Client: The target is a response regulator receiver domain-containing protein from Paracoccaceae: MSRLILIVEDEILVGLDLSEALHEAGFRTRLARDMFSALRIALEDTVDLATMDVNLAHDTDGVETAIRLRQAHDVPSVFVSASLDGKTRERAQASGPVGFLDKPVATQQLVGVVTRYLAQADAAGPRA

The starting design is a 69-residue minibinder: RRPGLLERAGVDFDMTPREIFERGVREYVAAVEETARRAGRIENVELHRDQARRFAPLVVELLEDVLAQ

Modelled complex:
């Protein structure tokens, strides 16, 4: 069964762009535009990894979303951001980040990070 | 028949396909405008242009999802 990547991104075309690149690499995707939807999807499906926009709409903090995904569902995140300061990067450590990428995302760089992480996770055994 | 873009992506929005399409059009225009602004400053133009180029066919696919209703 192909791995499921949760894309948490308020900009619709950005999310679809990432989804298409991940789909071409053999992953399934689900898209969420806010924290509530992201957490609901993680409750409904087994999510292997999230891509996380640091700045979500409606005062939703992408770092807080990633922390909650980790705490409730053991889902790690790759962060994407137009500008990531040191305080925000430090806060993100509580989520166990896989990596940090700048926007606009070079989609093949994102696919590479995702693929590499999941290949390493397979070699170490599935997450408990 | 091929599954549409929204179905392939696993979209979970409280929006109709038409609303998604209309927002996508606005986002595409904004991306083109941002690329033009950066061209005047010669800053990260390649990444922005590449993203805008990838957005265009997505907008067309969103339109196709609307038309398939």
């Amino acid at each position: 069964m192909s791995r499921l990547i949760l894309i948490v991104e308020d900009e619709i075309l950005v999310g679809l762009d990432l989804s298409e690149a991940l789909h071409e690499a053999g992953f399934r995707t689900r898209l969420a535009r806010d924290m509530f939807s992201a957490l609901r999807i993680a409750l409904e499906d087994t999510v292997d990894l999230a891509t996380m926009d640091v700045n979500l709409a409606h005062d939703t903090d992408g770092v807080e979303t990633a922390i909650r995904l980790r705490q409730a569902h053991d889902v790690p995140s790759v962060f994407v951001s137009a500008s990531l300061d040191g305080k925000t990067r430090e806060r993100a450590q509580a989520s166990g980040p896989v990596g940090f990428l700048d926007k606009p995302v070079a989609t093949q760089q994102l696919v590479g990070v995702v693929t590499r992480y999941l290949a390493q996770a397979d070699a170490a055994g599935p997450r408990a | 028949r091929r599954p549409g873009l929204l179905e392939r992506a696993g979209v979970d929005f409280d929006m109709t396909p038409r609303e998604i399409f209309e927002r996508g059009v606005r986002e595409y225009v904004a991306a083109v405008e941002e690329t033009a602004r950066r061209a005047g400053r010669i800053e990260n133009v390649e990444l922005h242009r590449d993203q805008a180029r990838r957005f265009a066919p997505l907008v067309v696919e969103l339109l196709e999802d609307v038309l398939a209703q």

Where do they meet?

Consultant: The binder's three helices surround a hydrophobic patch formed by target I12, L13, V14 and L16, bordered by the acidic D17 and E20. The loop after binder helix 1 runs along the target strand carrying L31, while helix 3 reaches target P104 through A106. All structures and outcomes here are computed predictions, with no laboratory measurement behind them. Each candidate is compared with the template, the best design so far. Residues are the binder's unless assigned to the target.

Client: Is binding preserved, improved, or reduced following F13N, I20F and V59M?

Consultant: Greatly reduced, in the prediction. Loop residue F13 nestles against target I12, L31, A32 and R33, while I20 meets target I12 and V59 meets target L13. The candidate has no reliable bound arrangement, so its new contacts are unknown. Losing the aromatic ring is one possible cause among three.

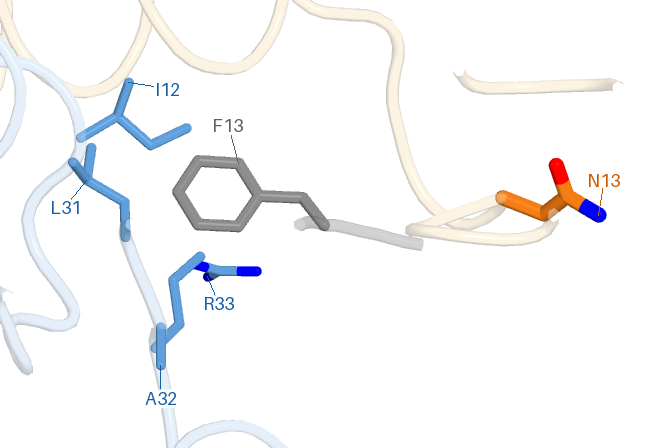
F13N is overlaid on the template's pose, with the old side chain gray, the new one orange and target I12, L31, A32 and R33 blue. These views use one predicted model apiece and draw its polar contacts as dashes; some don't hold up in repeat predictions, and the text doesn't count them.

Client: What is the net effect of M15S?

Consultant: Essentially none is predicted, so the template stays. In the loop, M15 rests on target I12, whereas serine only grazes target R33. New hydrogen bonds from G10 and R23 may compensate.

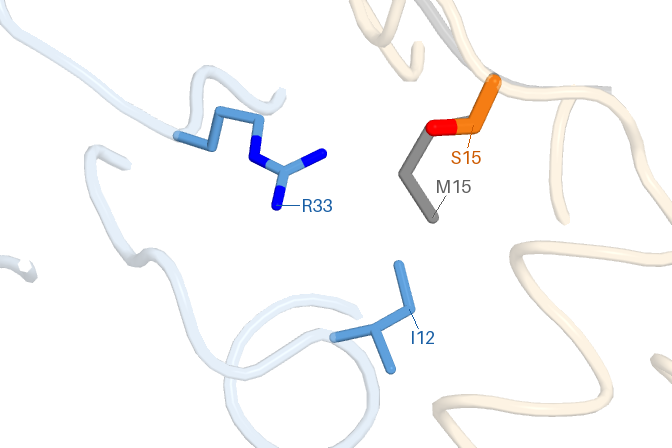
M15S is shown with target I12 and R33.

Client: Is a candidate with G24V, F55A and L58Q going to bind worse?

Consultant: Yes, far worse by computation, with no dependable placement. G24 in helix 2 just brushes target L13. In helix 3, F55 covers target L13, V14 and D17, and L58 covers target L16 and D17. Alanine and glutamine plausibly remove hydrophobic cover, though valine could also crowd the site.

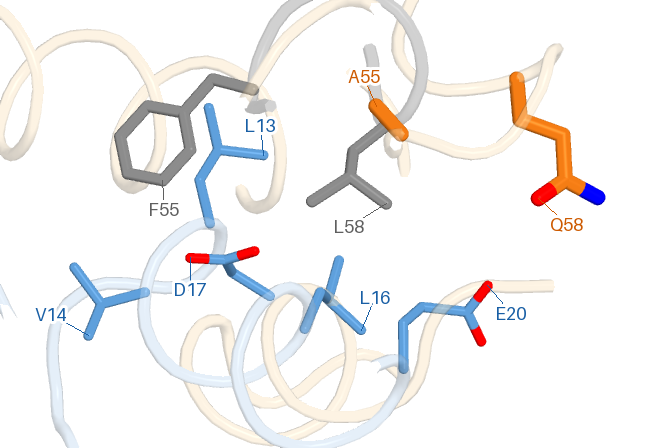
L58Q and F55A are overlaid near target L13, V14, L16 and D17.

Client: Does E61F preserve, improve, or reduce binding?

Consultant: It sharply reduces predicted binding. E61 in helix 3 sits near target E20, so removing a like charge might seem helpful. Yet no convincing complex emerges, and the contacts don't explain why.

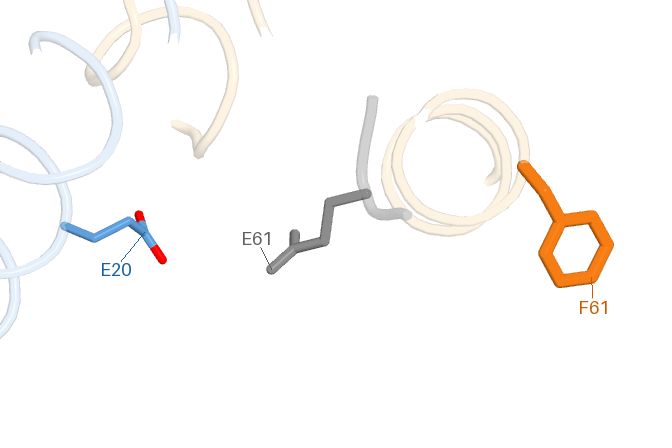
E61F is overlaid beside target E20.

Client: What is the net effect of R8L, R23G and L47Q?

Consultant: A large predicted loss, leaving the binder's position uncertain. R8 in helix 1 forms a salt bridge with target E20, R23 in helix 2 forms one with target D10, and L47 in helix 3 touches target A106. Both bridges become impossible, and glycine may loosen helix 2, but these effects can't be separated.

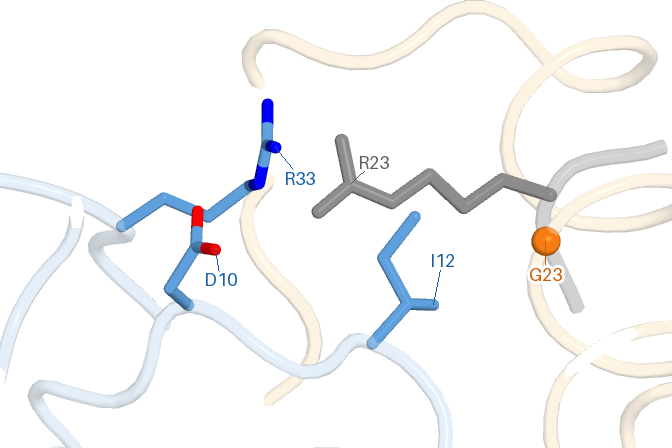
R23G is overlaid near target D10, I12 and R33.

Client: Will D12V, L58I and V59T make binding worse?

Consultant: Yes, much worse in the model, which finds no trustworthy fit. Loop residue D12 forms salt bridges with target R30 and R40, which valine cannot do. The other mutations alter shape over target L16 and add polarity beside target L13, so any could contribute.

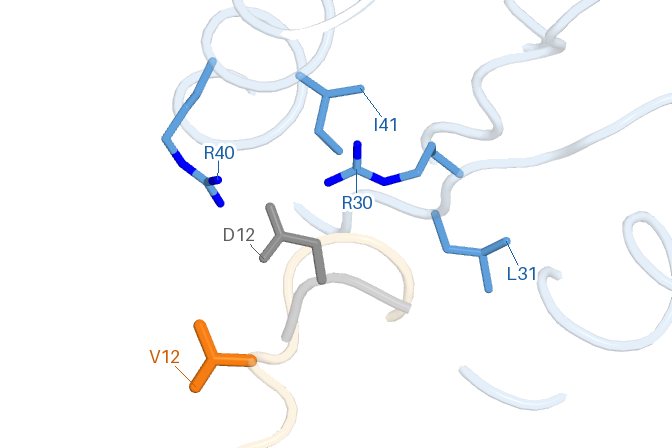
D12V is overlaid near target R30, L31, R40 and I41.

Client: Is binding preserved, improved, or reduced with I20L, R23H and L47V?

Consultant: Preserved, as modelled, and the template is unchanged. L20 and H23 still lie against target I12, and position 47 trades target A106 for P104. Salt bridges to target D10 and R30 disappear while the loop gains some contacts, suggesting those bridges are replaceable.

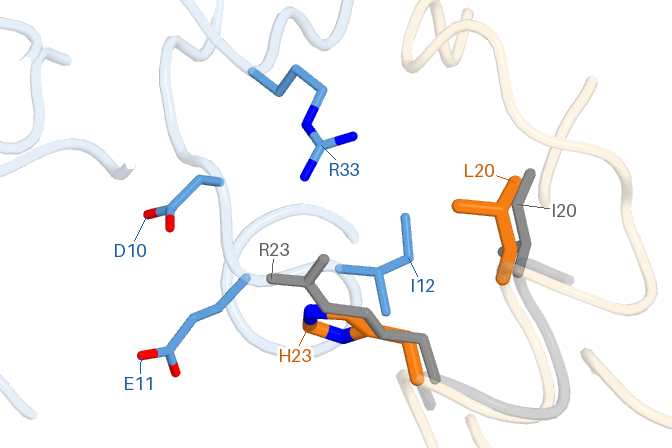
R23H and I20L are shown with target D10, E11, I12 and R33.

Client: What do A9P, Y28K and L58F do overall?

Consultant: They bring a large computed loss, without a credible pose. A9 in helix 1 hydrogen-bonds through its backbone to target T29, and Y28 in helix 2 skims target L13. Proline could distort the backbone, lysine could disturb the fold, or phenylalanine could crowd target L16 and D17.

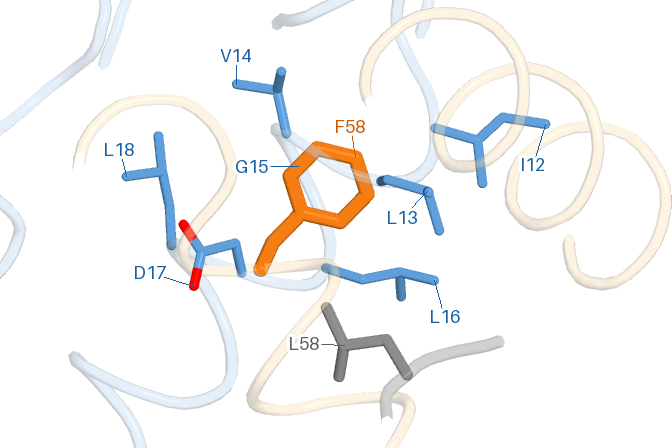
L58F is overlaid near target I12 through L18.

Client: Is the G10E candidate going to bind worse?

Consultant: Yes, it is predicted to be far worse, with no settled placement. G10 pairs its backbone with that of target L31. Glycine permits backbone angles that other residues resist, and this loop may need them.

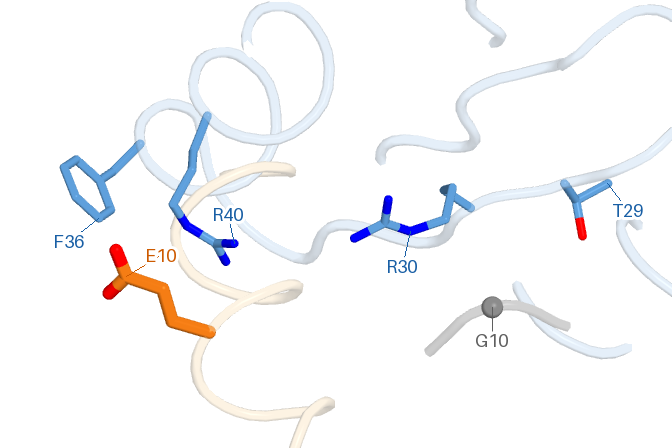
G10E is overlaid near target T29, R30, F36 and R40.

Client: Do L5E, L6A and M15T preserve, improve, or reduce binding?

Consultant: Expected binding drops steeply, and the pose becomes unreliable. In helix 1, L5 and L6 cover target L16, and L5 also touches target E20. Trimming that cover and putting an acid near another acid are likelier causes than M15T, since position 15 tolerates serine.

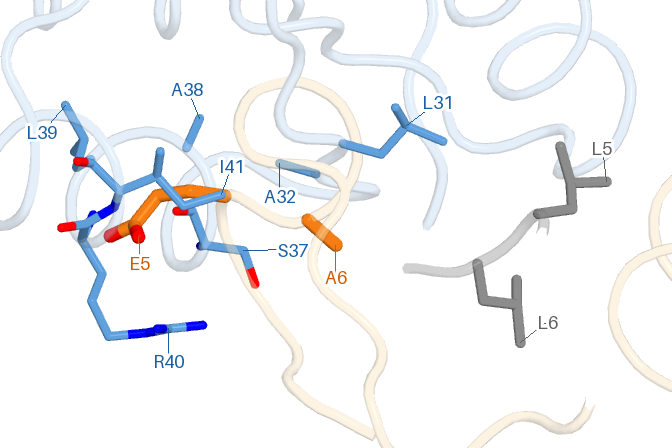
L5E and L6A are overlaid with target L31, A32, R40 and I41.

Client: What is the net effect of F13N alone?

Consultant: A large loss in predicted binding, with no clear docking. Small, polar asparagine probably cannot replace the ring lying between target I12 and the target's L31 to R33 stretch. It does this damage without its earlier companions, I20F and V59M.

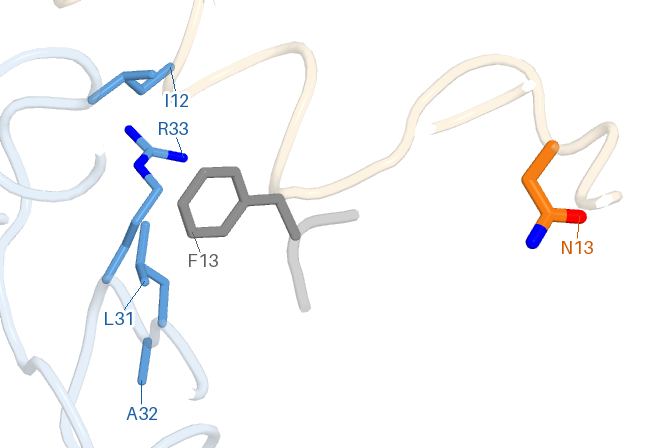
F13N is overlaid near target I12, L31, A32 and R33.

Client: Will R54Q bind worse?

Consultant: Yes, worse in the prediction. R54 in helix 3 forms a salt bridge with target D17 and a hydrogen bond to the backbone of target V105. Neutral glutamine makes neither and hardly reaches target D17, which also loses its contact with binder F55.

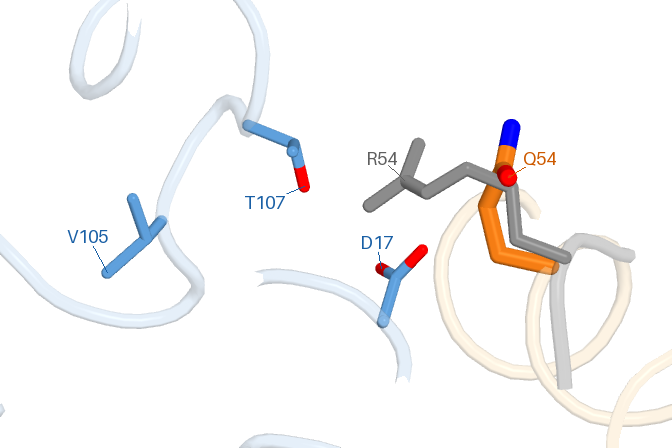
R54Q is shown with target D17, V105 and T107.

Client: And is binding preserved, improved, or reduced following R54K?

Consultant: Reduced, as computed. Lysine touches target D17 and hydrogen-bonds to target T107, but reproduces neither of arginine's polar links. Positive charge alone seems insufficient, and arginine's long reach and forked tip probably matter.

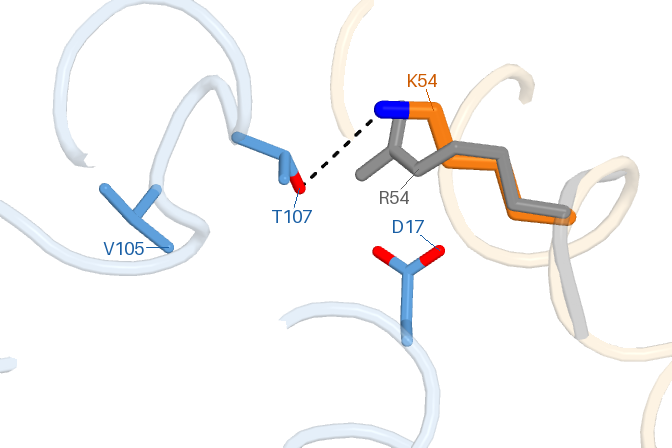
R54K is shown with target D17, V105 and T107.

Client: What is the net effect of V66L?

Consultant: A predicted gain, and this candidate becomes the template. Neither residue, late in helix 3, makes lasting contact with the target. Elsewhere, M15 picks up target R33, and D12 approaches the like-charged target E44. These contacts don't clearly explain the gain, though leucine's greater preference for helices may help.

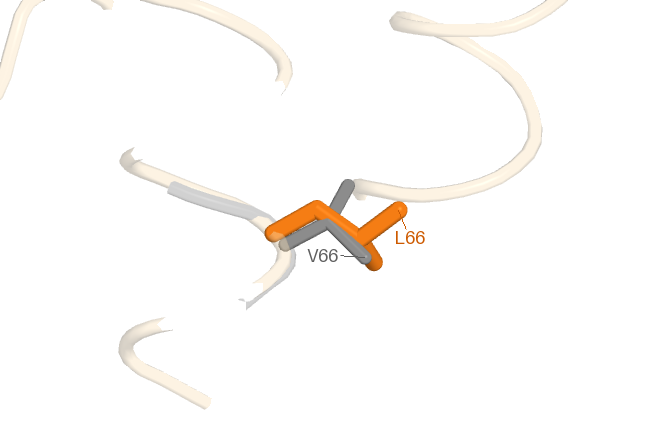
V66L is shown with no target residue close enough to draw.

Client: Is that template going to bind worse with A9S?

Consultant: Yes, far worse in the model, with no well-defined complex. Besides its backbone bond to target T29, A9 now leans on target L31. A hydroxyl may suit that nonpolar contact poorly in this template.

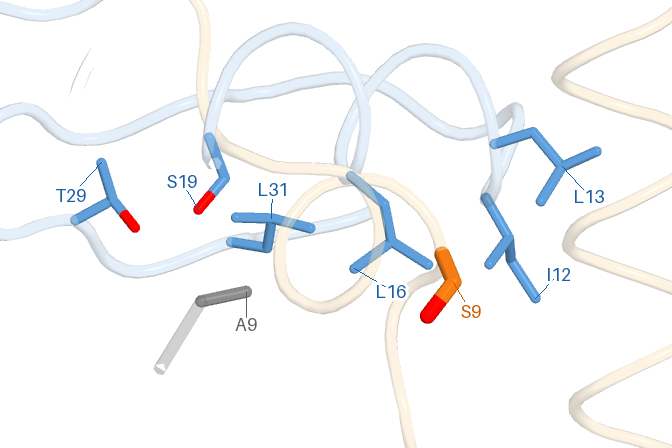
A9S is overlaid near target L16, S19, T29 and L31.

Client: Is binding preserved, improved, or reduced with A9S, R23E and A52L together?

Consultant: Improved, by prediction, and all three join V66L in the template. S9 keeps the backbone bond to target T29 and adds a hydrogen bond to target S19. E23 stays against target I12, gives up a bond to the backbone of target D10, and removes a positive charge near target R33. Position 52 in helix 3 has no persistent target contact before or after. Since A9S alone fares badly, its effect evidently depends on one or both partners.

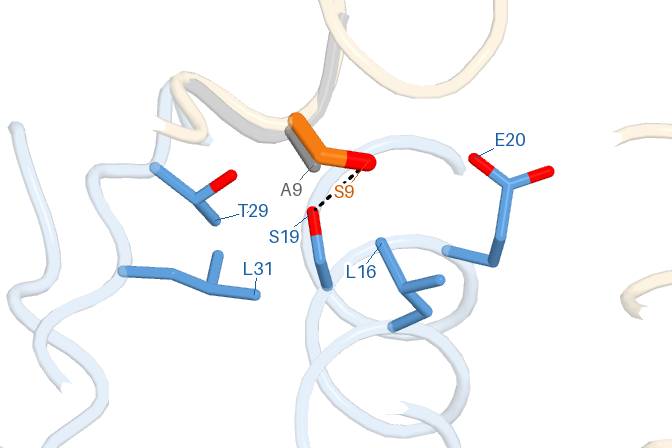
A9S is shown with target L16, S19, E20, T29 and L31.

Client: What is the net effect of adding G24I?

Consultant: A loss in modelled binding. Where glycine scarcely meets target L13, isoleucine presses on both I12 and L13 of the target, and E23 gains a salt bridge with target R33. However, F13, L47 and L62 lose contact with target A32, A106 and L16, respectively. The added bulk may wedge the surfaces apart.

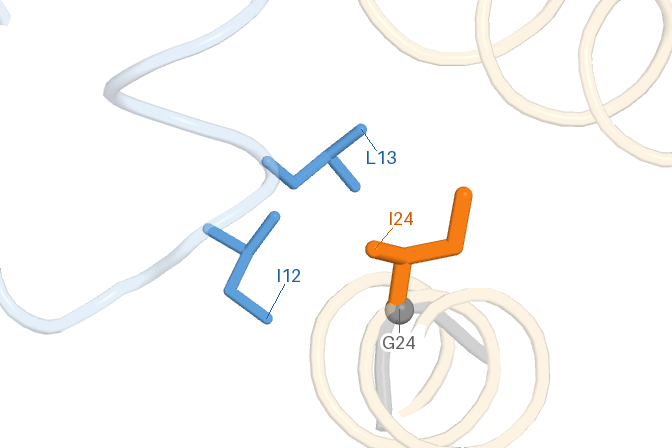
G24I is shown with target I12 and L13.

Client: Will a candidate with L47A, A56G and L58F bind worse?

Consultant: Yes, it is expected to be much worse, and cannot be placed with confidence. All three lie in helix 3. Alanine shortens the side chain touching target A106, glycine may weaken the helix away from the interface, and phenylalanine may crowd target L16 and D17. No single mutation can be blamed.

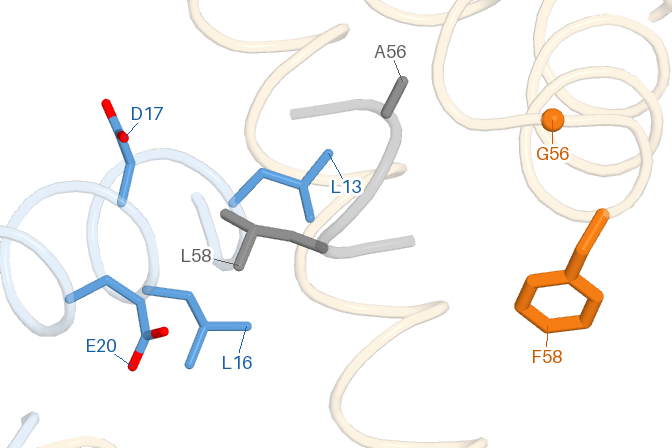
L58F and A56G are overlaid near target L13, L16, D17 and E20.

Client: Which design is best overall?

Consultant: The one carrying A9S, R23E, A52L and V66L, predicted to bind far better than the start, with a confidently modelled interface: RRPGLLERSGVDFDMTPREIFEEGVREYVAAVEETARRAGRIENVELHRDQLRRFAPLVVELLEDLLAQ

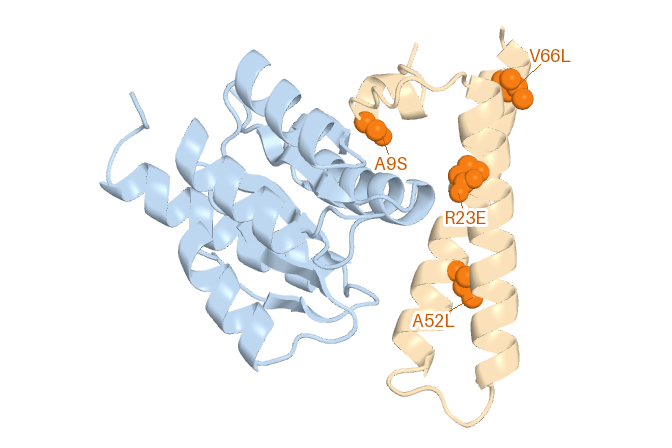
The final complex shows the target in pale blue and the binder in pale orange, with A9S, R23E, A52L and V66L as orange spheres.

Client: So what does this target want from a binder?

Consultant: The predictions favor glycine at 10 beside the target strand, phenylalanine at 13 against target I12 and L31, and arginine at 54 facing target D17. Single mutations support each, and also favor glycine over isoleucine at 24 and glutamate over phenylalanine at 61.

They also appear to favor hydrophobic L5, F55, L58 and V59 over the target's L13, V14 and L16 patch, although that evidence comes from combined mutations. Positions 15, 20, 23 and 47 accept some substitutions. Leucine is preferred at 66, and serine at 9 is favored only in the company of E23 and L52. The predictions argue against making the hydrophobic face polar, giving G10 an acidic side chain, or adding bulk where helix 2 already lies close to the target.